# Design review: an antibody Fv against UPF0235 protein ENG44_02970

The most distinctive residue at this site is a tryptophan, the only one in the target sequence. It lies on a helix that also carries isoleucine, methionine and a run of glutamates, so a binder meets greasy and acidic surface side by side. The target is UPF0235 protein ENG44_02970 from Desulfurococcales, and the sequence shown may be one domain of it. The binder is an antibody Fv, made of a VH and a VL.

Structures and binding outcomes here are all computed, not measured: each call rests on how a structure prediction model judged the interface. Numbering runs sequentially along each chain as shown.

Target sequence: MYSVCSYFYIILQHQFLWVQIMTEEYEEVLYKYITEGENYVDITIYVKPESNETRLVVESGELVFYTREPAEKGRANASLVHFLSKVLGLPISKIDIVHGVRSRVKRIRIYDAKLDQVLPKIAKAIAGQE

Starting design: VH: QVQLTESGPGLVAPSQSLSITCTVSGFSLTFVHMHWVRQPPGKGLEWLVVIKKNGATGYNSALKSRLSISKDNSKSQVFLKMNSLQTDDTAMYYCARSLSMAYWGQGTTLTVSS VL: DIELTQSPATLSVTPGDSVSLSCRASQSINVFLHWYQQKSHESPRLLIKYTTKRMSGIPSRFSGSGSGTDFTLSINSVETEDFGMYFCQQNDEEPFTFGGGTKLEIK

Predicted starting complex, target first:
Amino acid sequence: MYSVCSYFYIILQHQFLWVQIMTEEYEEVLYKYITEGENYVDITIYVKPESNETRLVVESGELVFYTREPAEKGRANASLVHFLSKVLGLPISKIDIVHGVRSRVKRIRIYDAKLDQVLPKIAKAIAGQE
Amino acid sequence: QVQLTESGPGLVAPSQSLSITCTVSGFSLTFVHMHWVRQPPGKGLEWLVVIKKNGATGYNSALKSRLSISKDNSKSQVFLKMNSLQTDDTAMYYCARSLSMAYWGQGTTLTVSS
Amino acid sequence: DIELTQSPATLSVTPGDSVSLSCRASQSINVFLHWYQQKSHESPRLLIKYTTKRMSGIPSRFSGSGSGTDFTLSINSVETEDFGMYFCQQNDEEPFTFGGGTKLEIK
Repeated sequence: MYSVCSYFYIILQHQFLWVQIMTEEYEEVLYKYITEGENYVDITIYVKPESNETRLVVESGELVFYTREPAEKGRANASLVHFLSKVLGLPISKIDIVHGVRSRVKRIRIYDAKLDQVLPKIAKAIAGQE
Repeated sequence: QVQLTESGPGLVAPSQSLSITCTVSGFSLTFVHMHWVRQPPGKGLEWLVVIKKNGATGYNSALKSRLSISKDNSKSQVFLKMNSLQTDDTAMYYCARSLSMAYWGQGTTLTVSS
Repeated sequence: DIELTQSPATLSVTPGDSVSLSCRASQSINVFLHWYQQKSHESPRLLIKYTTKRMSGIPSRFSGSGSGTDFTLSINSVETEDFGMYFCQQNDEEPFTFGGGTKLEIK
């Protein structure tokens, strides 16, 4: 016998399961873009400025960051670093653009980080936006 | 709880065609890659085919002319077909999920014999 | 097709020994190398994905290393439940090939 509360509970369980499955699948894909060094993690990201929204997705074989900010005066770069700081729960001082400051493909270095820390959080952020 | 279950005919005569099904539960086929892998008795693992989340496919080079894969997302089923069976196609056939093949079914045995 | 060569084919050890299993690729596969265990009459079990990532529930005595063409699965202090077949597999490019396997058996 299903009440309105029971139906709501079933729907919420299905939503949670979907997010878990999508997170697992995004983790698999992200190994192409997220690599671990001696005491850091690097992320390769394609940045698309002046978008209608700010979000991180995997599309067309790339990890893509859309931002509402324009490319000029480092505003798109600042938007990316701020986004990653929030997603990772890390201070901006640990997040650096080590290559591609003036290009759309950027290499981001996360200092004092491990792949096991970074990769699940990025995967969850992407899965949660869908 | 992710579950994959293979089903097939068990015994097939040479020159006939194989049709086996992987029925899945606990996830949607629209989010994942699915693979078929086989193992002849006492031998190693042989990757056969992938069907990707978007429906694109990739095949074992040596077997491509005899293999096809399809899926029905609404029925949660993946289908493997293999034509022109020979006795050396006798094997356990597994379906597996994800790029790293983290989830496997229990397998279904195919024997090709007169 | 990328060929994976596992060595040795058979490795006979006493419980408590530490061992290394080798997988060599015919071309660079970066870190896209995975290790499976298969016991008699069971489906393969993913132990380690992407060279070093140990799967949940896999004992810490298992570890993976390498990159490019040379990869190693290490087992520190082999236990009786570790005996069985070990396969490496790559997913850098299709077709996704398996190695021939290494049998870990009791001496």

In the starting model, VH Phe31 packed against target Trp18 and Met22, while VH Arg97 formed salt bridges with target Glu24 and Glu25. VH Ser100, VL Lys49 and VL Tyr50 converged on target Glu28. Each trial below altered the working design, meaning the best one so far.

## Trial 1: VL lysine 53 to asparagine

In our computational screen, VL lysine 53 to asparagine was predicted to weaken binding severely, and the working design stayed as it was. Lys53, in CDR-L2, had formed a salt bridge with target Asp116. Asn53 had no reliable placement in the model. Asparagine is shorter and uncharged, so the lost charge pairing probably contributed.

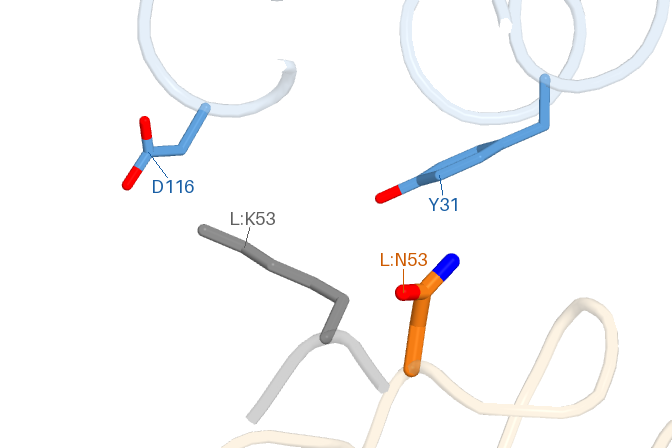
VL lysine 53 to asparagine, with the old side chain in gray, the new one in orange, and target Tyr31 and Asp116 in blue. Only one of the repeated predictions is pictured each time, with dashes for its possible hydrogen bonds; the text goes by what most predictions agree on, which may be fewer bonds.

## Trial 2: VH serine 100 to tyrosine

With VH serine 100 to tyrosine in place, the binder appeared, by prediction, to fall far short of the working design, which was kept. Ser100, in CDR-H3, had hydrogen-bonded to target Glu28 through both its backbone and its side chain. The model could not settle where Tyr100 would sit. The likely problem was size: tyrosine is much larger than serine.

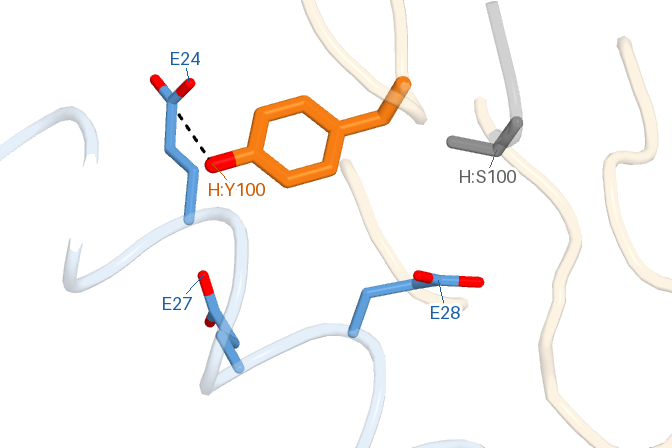
VH serine 100 to tyrosine, shown with target Glu24, Glu27 and Glu28.

## Trial 3: VH arginine 97 to histidine, VL phenylalanine 32 to leucine

Predicted effect on affinity, VH arginine 97 to histidine with VL phenylalanine 32 to leucine: strongly detrimental. The pair was dropped. Arg97 had paired with target Glu24 and Glu25, and VL Phe32, in CDR-L1, had packed on target Tyr31 and Lys32. Neither replacement was placed with any certainty. Weaker positive charge and a lost aromatic ring are both plausible causes, and this trial cannot separate them.

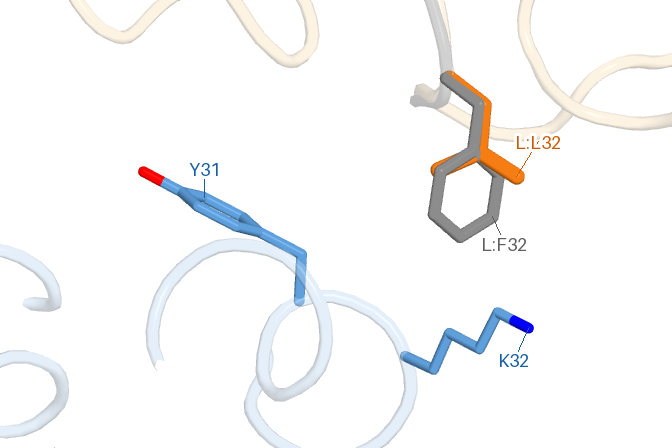
VL phenylalanine 32 to leucine, laid onto the earlier design's pose, beside target Tyr31 and Lys32.

## Trial 4: VH arginine 97 to glutamate, VH leucine 99 to valine

In our computational screen, VH arginine 97 to glutamate together with VH leucine 99 to valine was predicted to weaken binding by a wide margin, so neither was carried forward. Arg97 had faced target Glu24 and Glu25; Leu99 had packed on target Glu28 and Val29. The model gave no dependable position for either new side chain. Placing a negative charge near two glutamates would be expected to repel, but the smaller valine changed too, and the blame cannot be divided.

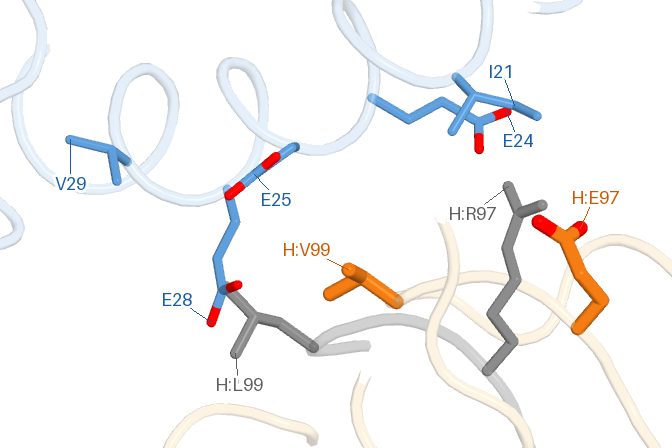
VH arginine 97 to glutamate and VH leucine 99 to valine, near target Ile21, Glu24, Glu25, Glu28 and Val29.

## Trial 5: VH phenylalanine 31 to isoleucine, VH serine 98 to asparagine

With VH phenylalanine 31 to isoleucine and VH serine 98 to asparagine in place, the binder appeared, by prediction, to outbind the working design, and both mutations were carried forward. Ile31, in CDR-H1, kept the packing on target Trp18 and Met22 and added Ile21. At position 98, a hydrogen bond to target Glu25 gave way to packing on the same residue. VH His33 gained a backbone hydrogen bond to Glu25, while Arg97 lost its salt bridge there. A branched aliphatic side chain probably suited the greasy patch, though the trial does not isolate it from Asn98.

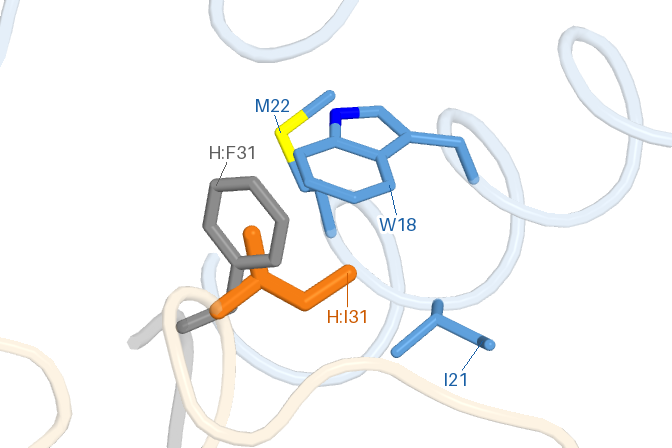
VH phenylalanine 31 to isoleucine, against target Trp18, Ile21 and Met22.

## Trial 6: VH phenylalanine 27 to asparagine, VL tyrosine 50 to asparagine

Predicted effect on affinity, VH phenylalanine 27 to asparagine with VL tyrosine 50 to asparagine: strongly detrimental. The working design stood. Phe27 had made only slight contact with target Ile21, whereas VL Tyr50 had packed on target Glu28 and Tyr31 and hydrogen-bonded to Glu28. Neither asparagine had a trustworthy position. Both mutations removed an aromatic ring, which may have mattered, but their shares remain unknown.

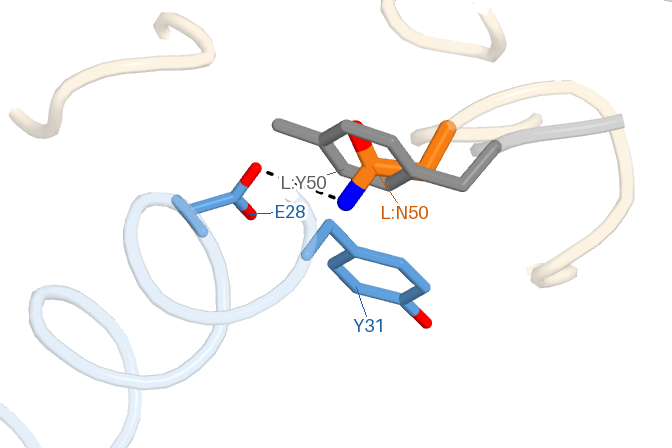
VL tyrosine 50 to asparagine, with target Glu28 and Tyr31.

## Trial 7: VH serine 100 to isoleucine, VL tyrosine 50 to tryptophan

In our computational screen, VH serine 100 to isoleucine with VL tyrosine 50 to tryptophan was predicted to weaken binding greatly, and the pair was set aside. Both original residues had hydrogen-bonded to target Glu28. Neither new side chain was confidently positioned. Isoleucine cannot replace serine's side-chain hydrogen bond, and both newcomers are larger, so lost polarity and added bulk are each possible reasons.

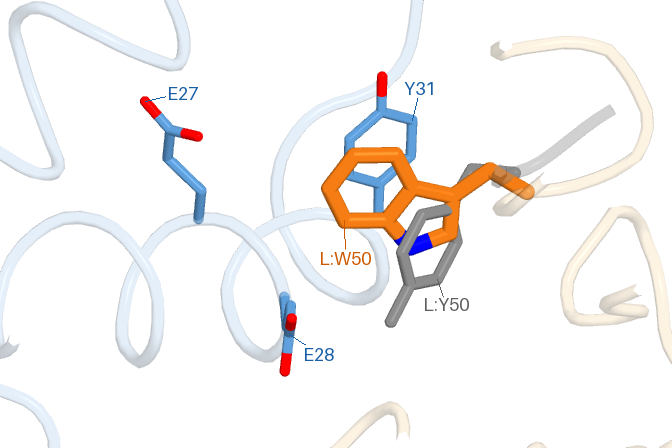
VL tyrosine 50 to tryptophan, near target Glu27, Glu28 and Tyr31.

## Trial 8: VH valine 32 to arginine

With VH valine 32 to arginine in place, the binder appeared, by prediction, to underperform the working design heavily, and valine was retained. Val32, in CDR-H1, had packed on target Glu25. Arginine might look attractive beside a glutamate, yet the model found no secure placement for it. Its length and bulk probably outweighed any benefit from charge.

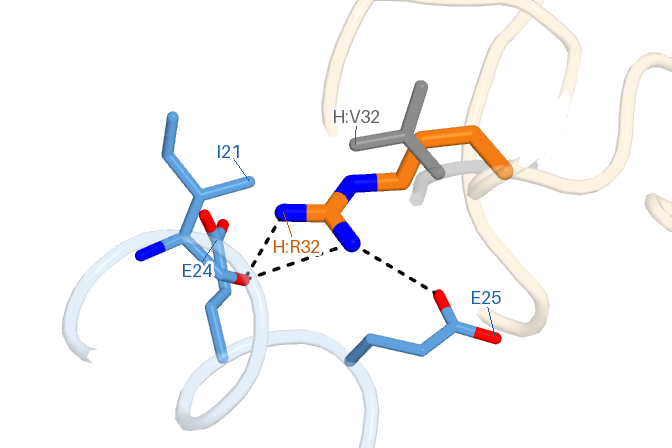
VH valine 32 to arginine, facing target Ile21, Glu24 and Glu25.

## Trial 9: VH serine 28 to proline

Predicted effect on affinity, VH serine 28 to proline: beneficial. The mutation was carried forward. Residue 28, in CDR-H1, packed on target Trp18 both before and after. Around it, VH Gly26 gained a backbone hydrogen bond to Trp18, Phe27 packed on target Ile21, and VH Tyr103 packed on target Glu24, while Arg97 lost its salt bridge with Glu24. Proline restricts backbone motion, so it may have steadied the loop.

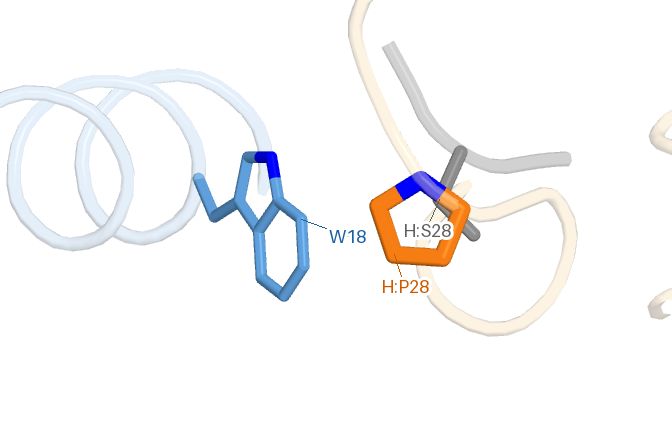
VH serine 28 to proline, beside target Trp18.

## Trial 10: VH proline 28 to serine, VH isoleucine 31 to alanine

In our computational screen, VH proline 28 to serine with VH isoleucine 31 to alanine was predicted to weaken binding, and the working design kept Pro28 and Ile31. Ser28 still packed on target Trp18, but the backbone hydrogen bond from Gly26 disappeared. Ala31 held Trp18 and Met22 but lost Ile21. The Arg97 salt bridge with target Glu24 returned without rescuing the result. Alanine's smaller surface may have cost packing, although reversing the proline could also account for the decline.

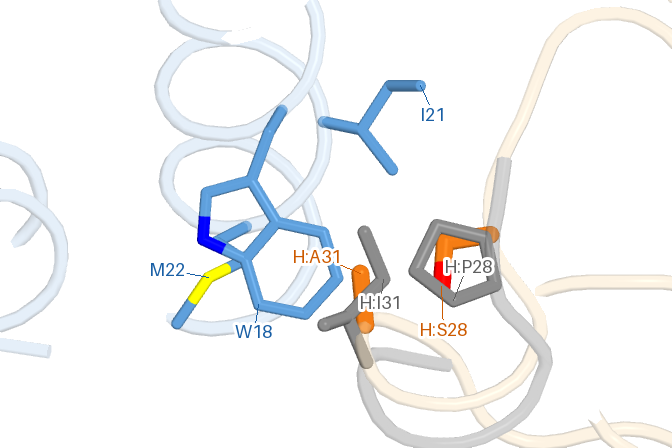
VH proline 28 to serine and VH isoleucine 31 to alanine, with target Trp18, Ile21 and Met22.

## Trial 11: VH phenylalanine 27 to leucine, VH valine 32 to arginine

With VH phenylalanine 27 to leucine and VH valine 32 to arginine in place, the binder appeared, by prediction, to be far worse than the working design, which was left alone. Phe27 had packed on target Ile21 and Val32 on target Glu25; both replacements lacked a clear position. Arg32 had already failed on its own, so it probably explains much of this. Leu27 remains untested by itself.

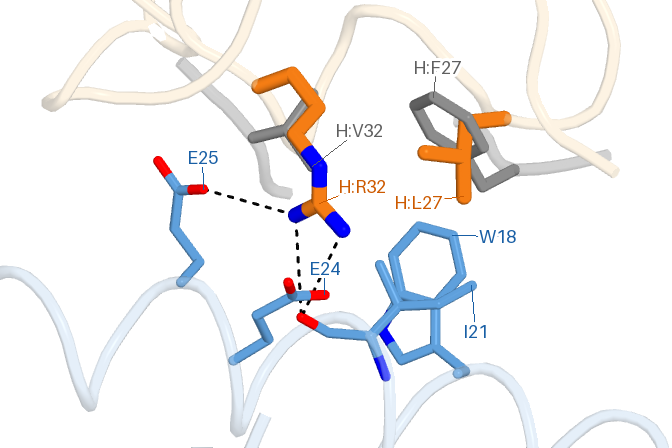
VH phenylalanine 27 to leucine and VH valine 32 to arginine, near target Trp18, Ile21, Glu24 and Glu25.

## Trial 12: VL tyrosine 50 to lysine

Predicted effect on affinity, VL tyrosine 50 to lysine: strongly detrimental. Tyrosine stayed. It had been packing on target Glu28 and Tyr31, and Lys50 found no stable place in the model. Lysine offers a charge that could attract Glu28, but it has no aromatic ring, and the loss of that flat surface probably mattered more.

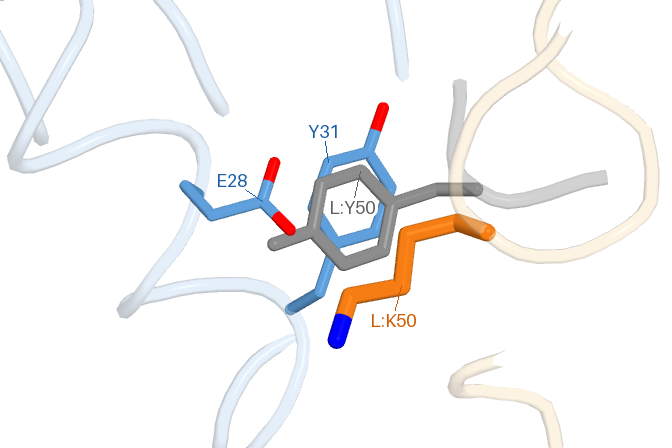
VL tyrosine 50 to lysine, with target Glu28 and Tyr31.

## Trial 13: VH phenylalanine 27 to tyrosine, VH asparagine 98 to aspartate

In our computational screen, VH phenylalanine 27 to tyrosine with VH asparagine 98 to aspartate was predicted to weaken binding drastically, and neither was adopted. Phe27 had packed on target Ile21. Asn98 had hydrogen-bonded to target Glu24 and packed on Glu25. The model was unsure of both new side chains. Aspartate would bring negative charge towards two glutamates, a likely penalty, but Tyr27 may have contributed.

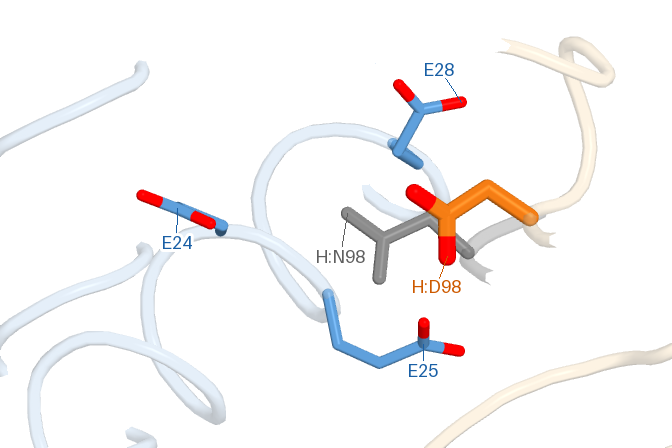
VH asparagine 98 to aspartate, near target Glu24, Glu25 and Glu28.

## Trial 14: VH histidine 33 to tyrosine, VH lysine 53 to arginine, VL threonine 52 to lysine

With VH histidine 33 to tyrosine, VH lysine 53 to arginine and VL threonine 52 to lysine in place, the binder appeared, by prediction, to outbind the working design, and all three were carried forward. Tyr33 kept the backbone hydrogen bond to target Glu25 and added packing on Glu25 and Val29. VH Arg53, in CDR-H2, replaced a glancing contact with Tyr26 by a hydrogen bond to it, packing on Met22 and a salt bridge with Glu130. VL Lys52 formed a salt bridge with target Glu36, where threonine had no steady contact. The added charge pairs and packing plausibly helped, but the gain belongs to the set.

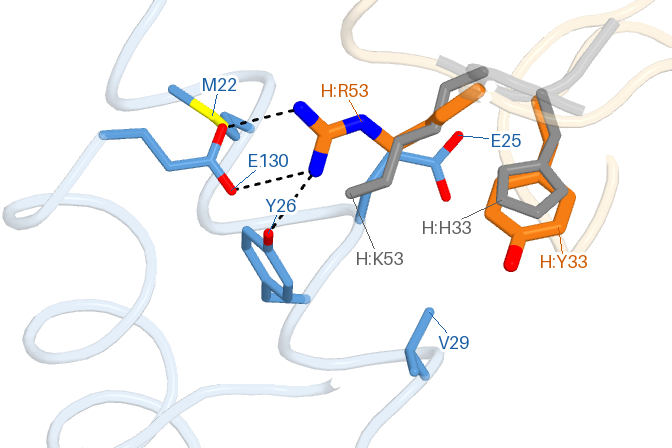
VH histidine 33 to tyrosine and VH lysine 53 to arginine, with target Met22, Glu25, Tyr26, Val29 and Glu130.

## Trial 15: VH lysine 52 to glutamate, VL phenylalanine 32 to histidine

Predicted effect on affinity, VH lysine 52 to glutamate with VL phenylalanine 32 to histidine: essentially none. The working design was kept. VH residue 52 had no steady target contact in either form. VL His32 still packed on target Tyr31 but released Lys32. VL Tyr50 lost its hydrogen bond to target Glu28, while VH Asn98 and the Leu99 backbone each gained one. Histidine is also aromatic, which may be why the Tyr31 packing survived.

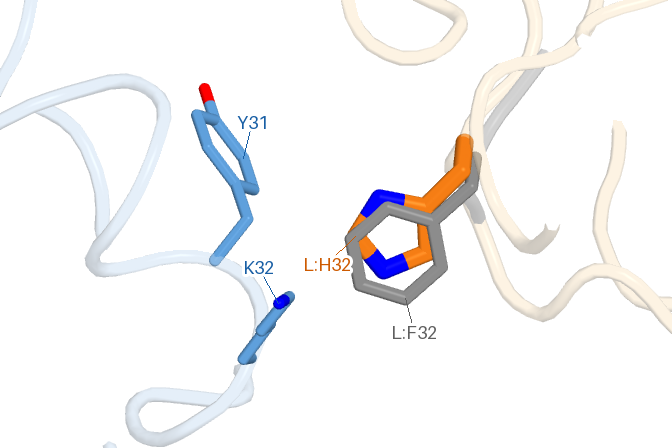
VL phenylalanine 32 to histidine, beside target Tyr31 and Lys32.

## Trial 16: VL lysine 49 to tyrosine

In our computational screen, VL lysine 49 to tyrosine was predicted to weaken binding, and lysine was retained. Lys49, a framework residue, had formed a salt bridge with target Glu28; Tyr49 only grazed it. VH Arg53 gained packing on target Tyr26, evidently without making up the difference. Tyrosine carries no positive charge to pair with the glutamate, which probably explains the loss.

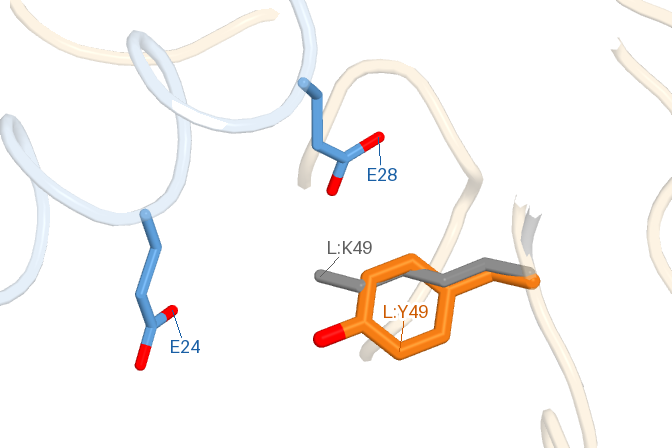
VL lysine 49 to tyrosine, near target Glu24 and Glu28.

## Trial 17: VH arginine 53 to asparagine, VH asparagine 98 to serine

With VH arginine 53 to asparagine and VH asparagine 98 to serine in place, the binder appeared, by prediction, to underperform the working design, and both were rejected. Asn53 lost every steady contact that Arg53 had made with target Met22, Tyr26 and Glu130. Ser98 made only marginal contact with Glu25 and Glu28. Backbone hydrogen bonds from VH Gly26 to Trp18 and from Tyr33 to Glu25 also vanished. Shorter side chains at both positions probably reduced reach, but their separate costs are unknown.

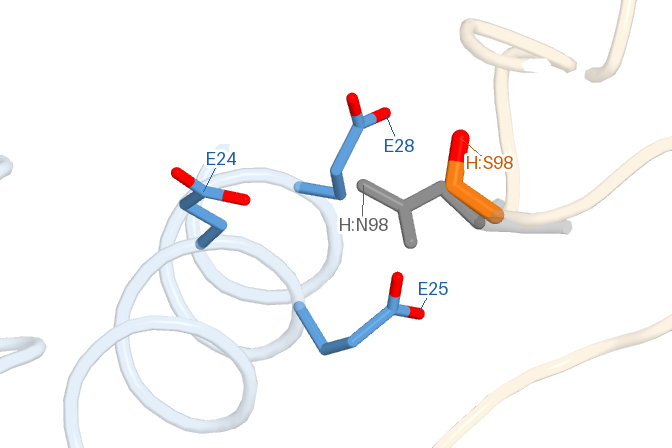
VH asparagine 98 to serine, with target Glu24, Glu25 and Glu28.

## The best design

The design from trial 14 finished as the overall best, predicted to bind far better than the start. It carried VH Pro28, Ile31, Tyr33, Arg53 and Asn98, plus VL Lys52.

Final design: VH: QVQLTESGPGLVAPSQSLSITCTVSGFPLTIVYMHWVRQPPGKGLEWLVVIKRNGATGYNSALKSRLSISKDNSKSQVFLKMNSLQTDDTAMYYCARNLSMAYWGQGTTLTVSS VL: DIELTQSPATLSVTPGDSVSLSCRASQSINVFLHWYQQKSHESPRLLIKYTKKRMSGIPSRFSGSGSGTDFTLSINSVETEDFGMYFCQQNDEEPFTFGGGTKLEIK

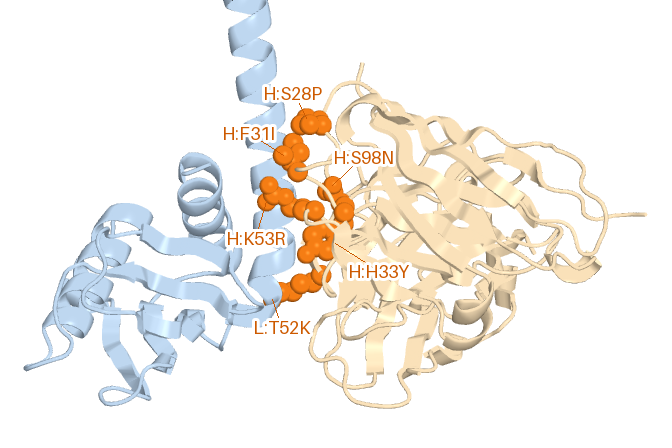
The whole final complex, target in pale blue and binder in pale orange, with the side chains that differ from the start as orange spheres.

## What this target wants from a binder

The predictions favored a greasy CDR-H1 over target Trp18, Ile21 and Met22. Proline at VH 28 had the clearest support, having been tested alone. Isoleucine at VH 31 did well, though always alongside other changes. Phenylalanine is the safer choice at VH 27, but none of its replacements was tested alone. VH 32 favored compact valine; arginine failed there even by itself, despite nearby glutamates.

Around the acidic residues, the predictions favored positive charge in particular places: VL Lys49 towards Glu28 and VL Lys53 towards Asp116, each supported by a single-mutation trial. VL Lys52 towards Glu36 and VH Arg53 towards Glu130 look promising, but they arrived together with Tyr33. VH Arg97 is worth keeping, with less certainty: its replacements failed only in pairs, and the design twice improved while losing one of its salt bridges.

In CDR-H3, small, polar serine was favored at VH 100, and asparagine looked suitable at VH 98. VL 50 favored tyrosine, which combines an aromatic ring with a hydroxyl; asparagine, tryptophan and lysine all fared badly, though only lysine was tested alone. VL 32 may tolerate histidine as well as phenylalanine.

What to avoid, on these predictions, is bulk at VH 32 or VH 100 and loss of the lysines at VL 49 and VL 53. Negative charge at VH 97 or VH 98 also looks unwise, though each case was tested only alongside another mutation.